Side-chain substitutions in a minibinder against a polysaccharide deacetylase

Target, a polysaccharide deacetylase or possibly one domain of it: MTVDRRTVLRSTARLAALSAAGGLLAACGEDATPKASGPASFAARVQPSHLNTVGPAATGVPAAPTGTPTAAPTPSAPPAAPPLAANTPDEVVNGPRDRRQVALTFHGQGDPALATAILTTAEQHGARLTVMVVGSWLDQQPAMARRILDGGHELGNHTQNHLDISTMSPQQAHDEIAQCAERLQRLTGSIGRWFRPSAAQYANAMVREQAKAVGYQHCLSFDVDPRDYSDPGAEVVQRRLLKAVQGGSVVALHMGHKGTLDALPGILDGLKGMGLGAVTASQLCA

Starting minibinder, 64 residues: MRLRIDFSANDRYFREMSDSELLEFGLSTTYGDDEGNEEELSRMSREELEELVREAIRIFKEHF

Here is the predicted structure of the unmutated complex.
């Protein structure tokens, strides 16, 4: 039995990775423990030049995204979010701890049916979400931006292509932020308040500088990560989340995962039982 | 107290961690604390724990 626990724990960590790829409970074998933490040898992740997909497809896109956003032809700007509390830091990890509120923040990507079901479930529970959209997801699902706003949720910027922005040149990072901001502006009339870097919990100094240059005074981090992206199962996601949250918590979740959808009713019921409401990040930080 | 996680870590970063810091990092990035099995992780060799944490970081960077 003791050996089984150690095997289960190592297999569980491997299973979470393999479930995304095939759901194999391989014994304790590491799946070719590649030098994953050192992917600098992945020159193919020259994401910076890859992220300049504008070259062939969007030739003639003028916009240096400096200064005030130019009005889009769409006149339906969202209602103004409430002002943030004075002294809100440039990078927000959590809201004030004395709030009886949390922000459930979702990376907007993946199957739009899952995203819609997540939005509907939240609305049925009286919850409001913050959806950090990937710009390429909006290219494929432009109606989703309005759907999110119509449910009373908040939109934010999660880069154009969802690549490791922290490893990019300043110009490439700027383009990632600016291109997603252009989609938000065109589809909704606003770039939103919040930027969150892809592949990192915190924006490094270069990324923060580029986000400010595009118009994001604040980056939105998180203080709770239930690791739903590893597909550990809905019960695990719910347990991790409810154990970790407190007043003011900002939770990072992902829309492209069925386990996250399946966990959401129990999460919302659990938060209610703790006396915590799910509100937008702007409301949490007002 | 939850350990603040910095997924920018590299191989040099891990070699500079104490065993207890690595264990706390492992618990915050894996099933360990969710399964209530701190003892299981604490019995791993350092090399096994580093491998587990590197995989958790790789998955985070791939999907987050």
């Amino acid at each position: 039995m003791t050996v089984d626990r150690r095997t289960v724990l190592r297999s569980t960590a491997r299973l979470a990775a393999l479930s995304a790829a095939g759901g194999l409970l391989a014994a304790c074998g590491e799946d070719a423990t590649p030098k994953a933490s050192g992917p600098a040898s992945f020159a193919a992740r020259v994401q910076p030049s890859h992220l300049n997909t504008v070259g062939p497809a969007a030739t003639g896109v003028p916009a240096a995204p400096t200064g005030t956003p130019t009005a889009a032809p769409t006149p339906s700007a969202p209602p103004a979010a409430p002002p943030l509390a004075a002294n809100t830091p440039d990078e927000v990890v959590n809201g004030p701890r004395d709030r009886r509120q949390v922000a459930l923040t979702f990376h907007g990507q993946g199957d739009p049916a899952l995203a819609t079901a997540i939005l509907t479930t939240a609305e049925q529970h009286g919850a409001r979400l913050t959806v950090m959209v990937v710009g390429s997801w909006l290219d494929q699902q432009p109606a989703m931006a309005r759907r999110i706003l119509d449910g009373g949720h908040e939109l934010g910027n999660h880069t154009q292509n969802h690549l490791d922005i922290s490893t990019m040149s300043p110009q490439q990072a700027h383009d990632e932020i600016a291109q997603c901001a252009e989609r938000l502006q065109r589809l909704t009339g606003s770039i939103g308040r919040w930027f969150r870097p892809s592949a990192a919990q915190y924006a490094n100094a270069m990324v923060r500088e580029q986000a400010k240059a595009v118009g994001y005074q604040h980056c939105l981090s998180f203080d709770v990560d239930p690791r739903d992206y590893s597909d550990p199962g809905a019960e695990v996601v719910q347990r991790r989340l409810l154990k970790a949250v407190q007043g003011g918590s900002v939770v990072a979740l992902h829309m492209g995962h069925k386990g996250t959808l399946d966990a959401l009713p129990g999460i919302l019921d659990g938060l209610k039982g703790m006396g915590l409401g799910a509100v937008t990040a702007s409301q949490l930080c007002a | 107290m939850r350990l603040r996680i910095d997924f920018s870590a590299n191989d040099r970063y891990f070699r500079e961690m104490s065993d207890s810091e690595l264990l706390e990092f492992g618990l915050s990035t894996t099933y360990g604390d969710d399964e209530g099995n701190e003892e299981e992780l604490s019995r791993m060799s350092r090399e096994e724990l580093e491998e587990l944490v590197r995989e958790a970081i790789r998955i985070f960077k791939e999907h987050f």

The site centred on a pocket lined by the target's His107, His158, His162, Phe222 and His254. Beside it lay Ala199, Ala200 and Tyr229, the acidic Asp164 and Asp225, and a basic stretch including Arg227 and Arg240. All structures and binding outcomes described here were estimated by computation, and none was measured.

The starting binder placed its terminal Phe64 in the pocket. From its fourth helix, Ile59 and His63 rested on the target's Tyr229, Phe60 covered the alanine pair and Phe222, and Lys61 paired with Asp164. Binder loop residues Tyr31 and Asp34 met the target's Arg240.

The first step was Y31F, which was predicted to be binding-neutral. The pose shifted, but the binder's loop residue lay against the target's Arg240 with either ring. Since phenylalanine is tyrosine without the hydroxyl, that group appeared to add little here. The starting design remained the running best.

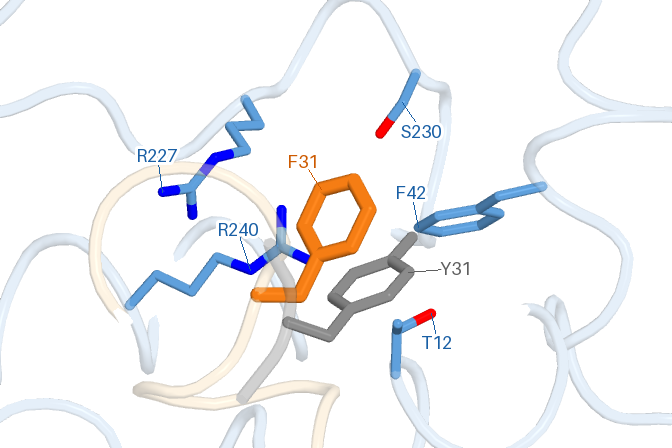
Y31F near the target's Arg227 and Arg240, with the old binder laid onto the new pose, the old side chain gray, the new one orange and target residues blue. The close-ups each come from a single predicted structure, whose polar contacts are dashed; some don't hold up in repeat predictions, and the text doesn't count them.

With N37Y, the binder was computed to perform like the running best. Asn37, in the binder's third helix, had no stable partner, and the larger tyrosine only grazed the target's Thr12. So light a contact probably buried little surface, and the substitution was not kept.

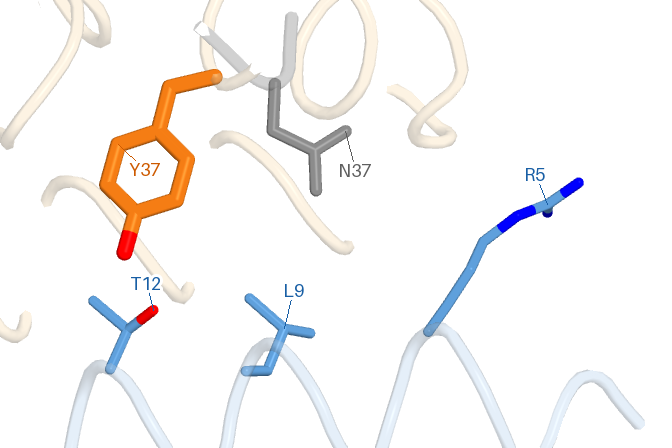
N37Y with the target's Arg5, Leu9 and Thr12.

Following E48Y/F64L, the binder was expected to bind far more weakly. Glu48, in its fourth helix, had made no lasting target contact, whereas Phe64 had filled the pocket and hydrogen-bonded through its backbone to the target's His158 and His162. The variant could not be placed reliably, so its contacts were unknown. Leucine may have suited the pocket poorly, or Tyr48 may have disturbed the binder. Both were discarded.

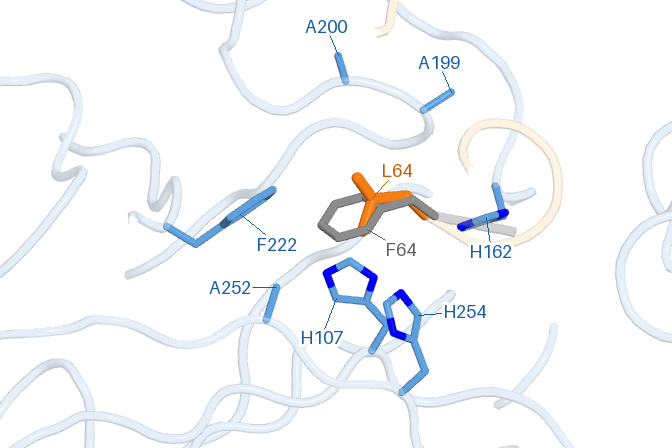
F64L among the target's His107, His162, Phe222 and His254.

For F7W/F60W, the predicted outcome was a gain of affinity. Binder loop residue 7, previously without a steady partner, now lay against the target's Arg227. Trp60 kept the alanine contacts of Phe60, traded the target's Phe222 for Gln201 and Tyr229, and hydrogen-bonded to Asp225. An indole offers a broad face for an arginine and an NH for a carboxylate, so either tryptophan could have contributed. The pair became part of the running best.

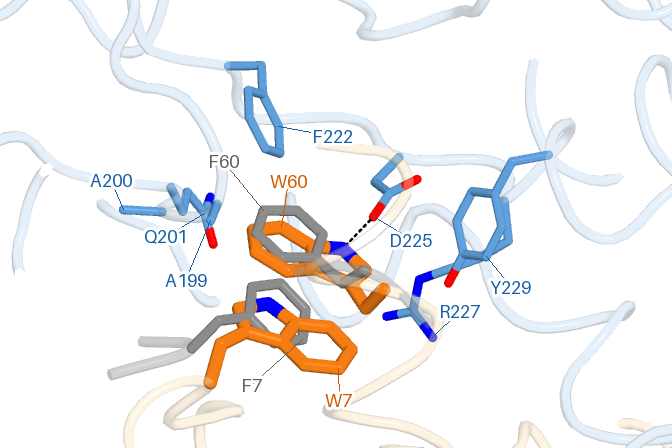
F7W/F60W with the target's Ala199, Ala200, Asp225, Arg227 and Tyr229.

R2K made no appreciable difference to predicted binding. Neither arginine nor lysine at this position near the binder's N terminus engaged the target consistently, and the exchange preserved the positive charge. It was not carried forward.

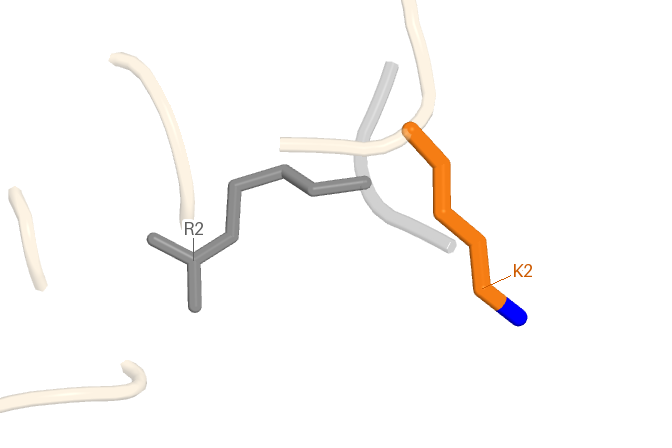
R2K, with the old binder laid onto the new pose and no target residue close enough to draw.

The S28W/Y31D/K61Y variant fell far below the running best in the predictions. Ser28, in the binder's second helix, had skimmed the target's Arg227, Tyr31 had lain against Ala16, Arg227 and Arg240, and Lys61 had formed the salt bridge to Asp164. No dependable pose emerged. Added bulk at 28, loss of the ring at 31 and loss of the charge at 61 were all plausible causes, and the set was dropped.

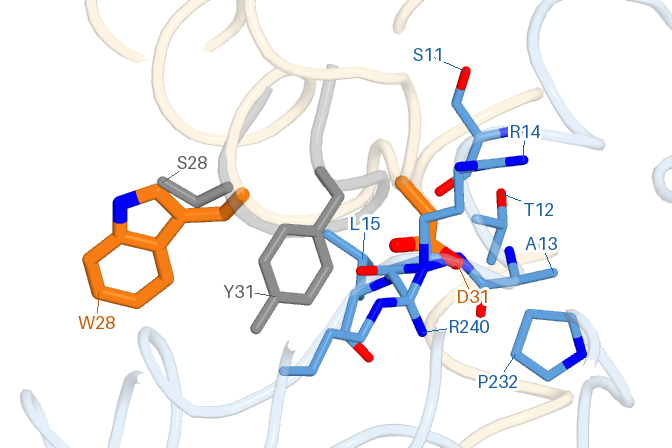
S28W and Y31D near the target's Thr12, Leu15 and Arg240, with the variant laid onto the earlier design's pose.

Following T29V, modelled binding was stronger. This residue in the binder's second helix hydrogen-bonded to the target's Arg227 through its backbone both before and after, so its own contacts did not explain the gain. Valine replaces the threonine hydroxyl with a methyl group, which may have changed how the helix settled. In the shifted pose, the binder's Tyr31 also reached the target's Pro226. Val29 joined the running best.

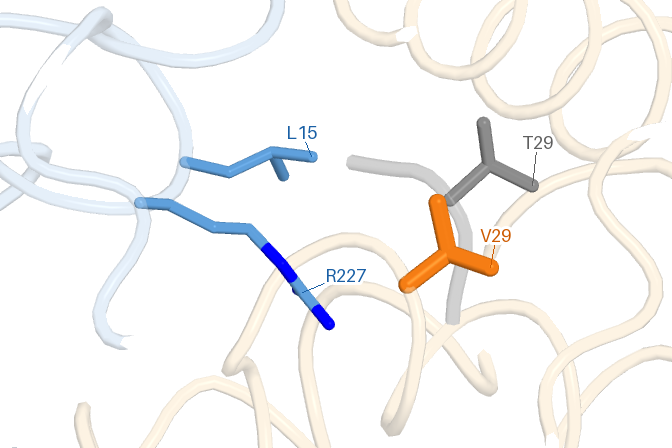
T29V beside the target's Leu15 and Arg227.

For H63N, the prediction was essentially no change in affinity. Like histidine, asparagine at binder position 63 rested on the target's Tyr229 and bonded through its backbone to His254. A backbone bond to His162 disappeared, as did a salt bridge from the binder's Asp34 to the target's Arg239, at no evident cost. The imidazole therefore seemed dispensable, although His63 stayed.

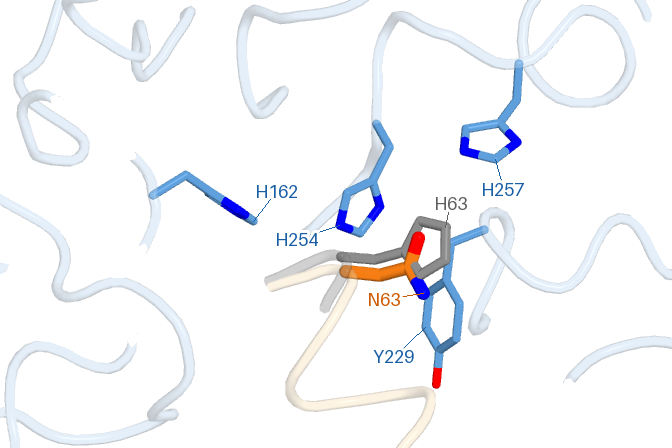
H63N with the target's His162, Tyr229, His254 and His257.

For this binder, L3W/Y31D was predicted to hinder binding. Loop residue 3 remained marginal, with tryptophan just brushing the target's Gln201. Asp31 formed salt bridges to the target's Arg227 and Arg240, but gave up the tyrosine's contact with Pro226 and its hydrogen bond to the Asp225 backbone. The binder's Trp7 and Val29 also lost hold of Arg227. Although Trp3 could have shared the blame, the result suggested that charge pairing was a poor replacement for a ring lying along these arginines. Neither substitution was retained.

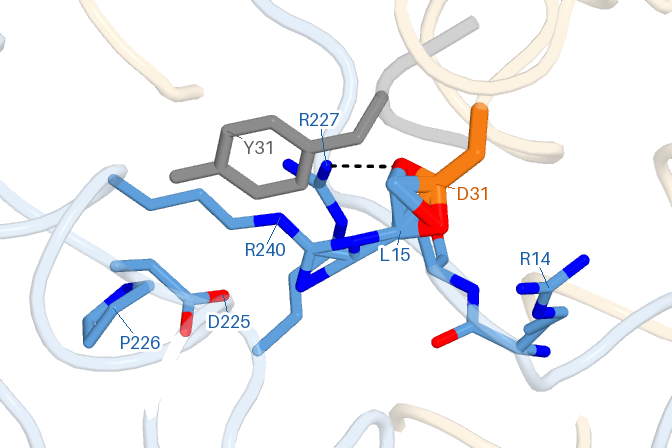
Y31D with the target's Asp225, Pro226, Arg227 and Arg240.

With N37H/M44F/K61Q, the binder was computed to underperform the running best by a wide margin. Its His37 found no partner, while Phe44, in a loop, gained a contact with the target's Leu9. Gln61 bonded to the backbone of the target's Ala199 but lost the salt bridge to Asp164. As the pose moved, the binder's Trp7, Ser28 and Val29 all let go of Arg227, and new contacts from its Thr30, Glu48 and Glu51 evidently did not compensate. The missing lysine charge was a reasonable suspect, though it was not tested alone. All three were set aside.

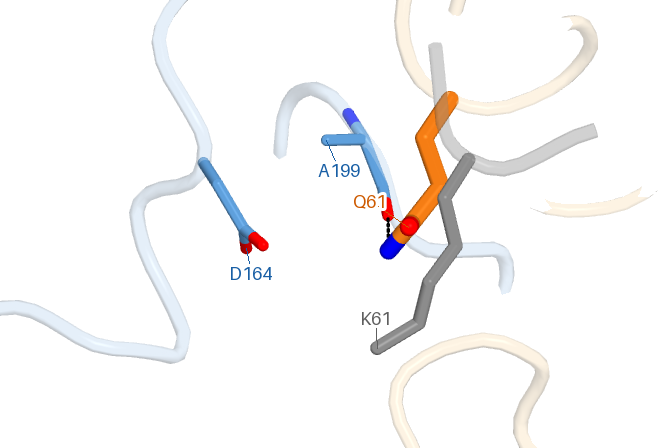
K61Q beside the target's Asp164 and Ala199.

Following I59N, the binder was expected to bind more weakly. Position 59 in its fourth helix still touched the target's Tyr229, but now with a polar amide in place of a branched hydrocarbon. Asparagine probably packed less well on the ring, and it is also less inclined to form a helix. The binder's Asp34 lost its link to the target's Arg239, but the same loss had been tolerated with H63N. Ile59 was kept.

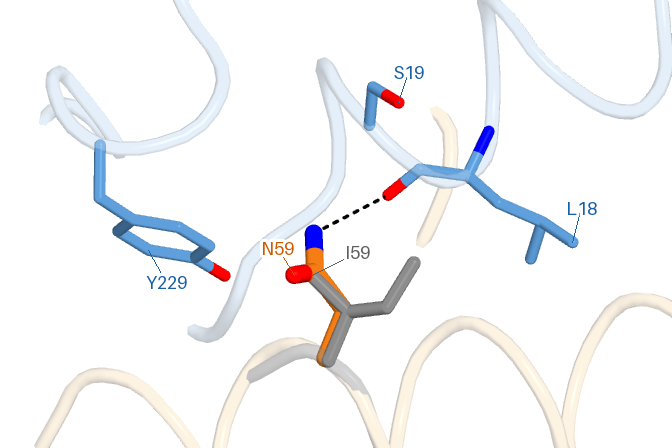
I59N near the target's Leu18, Ser19 and Tyr229, with the old binder laid onto the new pose.

For I59D/W60M, the predicted outcome was a large loss of affinity. The binder adopted a different pose, in which Asp59 still met the target's Tyr229 but Met60 made only glancing contact with Asp225 and Tyr229. The tryptophan's packing on Ala199, Ala200 and Gln201 was gone, along with its hydrogen bond. A charge against an aromatic face and the removal of the indole may both have hurt, and the running best stood.

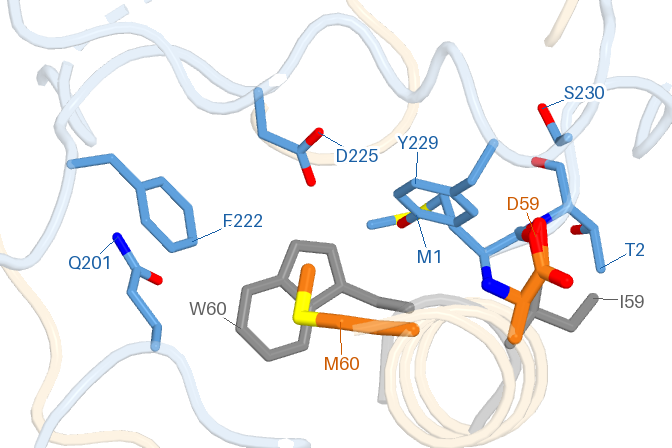
I59D/W60M with the target's Gln201, Phe222, Asp225 and Tyr229.

Y31F/N37Y/F64N was predicted to help binding. The binder's Phe31 kept its packing on the target's Pro226, Arg227 and Arg240 without the bond to Asp225, and Tyr37 now rested on Leu15. Asn64 surrendered much of the phenylalanine's packing, including that on the target's Phe222 and Tyr229, and its backbone bond to His162. It retained contact with His107 and backbone bonds to His158 and Ala199, and added a hydrogen bond to His254.

A small amide may suit a pocket so rich in histidines. Y31F and N37Y had each been neutral, but on the starting design, so the gain could not be assigned to Asn64 alone. All three entered the running best.

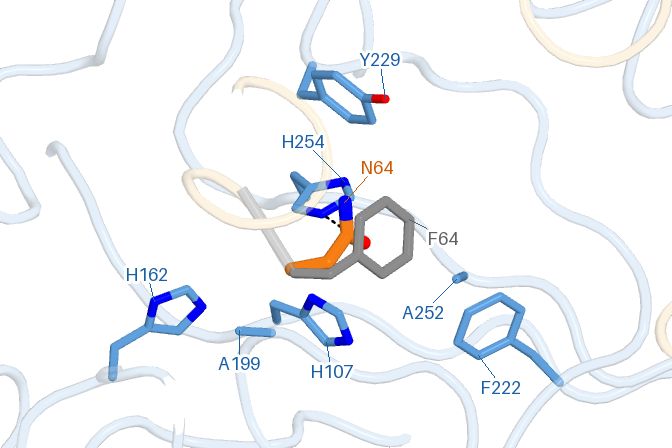
F64N among the target's His107, His162, Ala199, Phe222 and His254.

The W7Q/H63F variant underperformed the running best in the predictions. The binder's Gln7 lost the contact with the target's Arg227, and Trp60 also drew away from that arginine. Phe63 preserved the histidine's contacts and added the target's His257, while the binder's Arg4 and Asp6 gained contacts around Ala200 to Tyr202. Removal of the indole seemed the likelier cause, though an effect of Phe63 could not be excluded. The pair was not adopted.

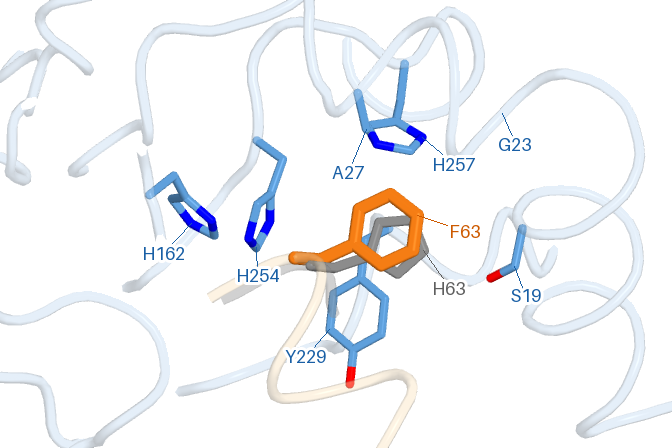
H63F with the target's His162, Tyr229, His254 and His257.

The best design overall carried F7W/T29V/Y31F/N37Y/F60W/F64N. It was predicted to bind far better than the starting design, with a confidently modelled interface.

Final sequence: MRLRIDWSANDRYFREMSDSELLEFGLSVTFGDDEGYEEELSRMSREELEELVREAIRIWKEHN

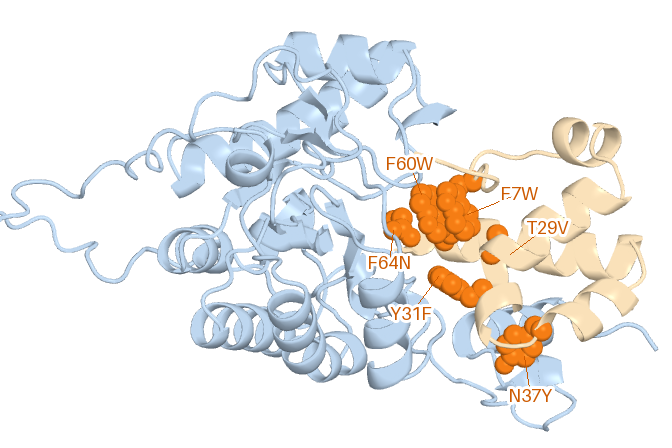
The whole final complex, with the target pale blue, the binder pale orange and the side chains that differ from the start shown as orange spheres.

The predictions favored a binder anchored by its C-terminal helix and tail. That meant hydrophobic Ile59 on the target's Tyr229, Trp60 spanning the alanine pair and bonding to Asp225, and positively charged Lys61 facing Asp164. Position 63 accepted histidine or asparagine, and the best design placed asparagine at 64, hydrogen-bonded within the histidine pocket. A second group gathered around the target's Arg227, comprising the binder's Trp7, the backbone of Ser28 and Val29, and an aromatic ring at 31 that also covered Pro226 and Arg240. At the edge, the binder's Tyr37 lay on the target's Leu15, while its Asp34 and Glu35 paired with Lys243 and Arg240.

The clearest thing to avoid was a small polar side chain at binder position 59. Aspartate at 31, leucine at 64, and replacement of Trp7, Trp60 or Lys61 were also disfavored, although each was seen only in combination with other substitutions.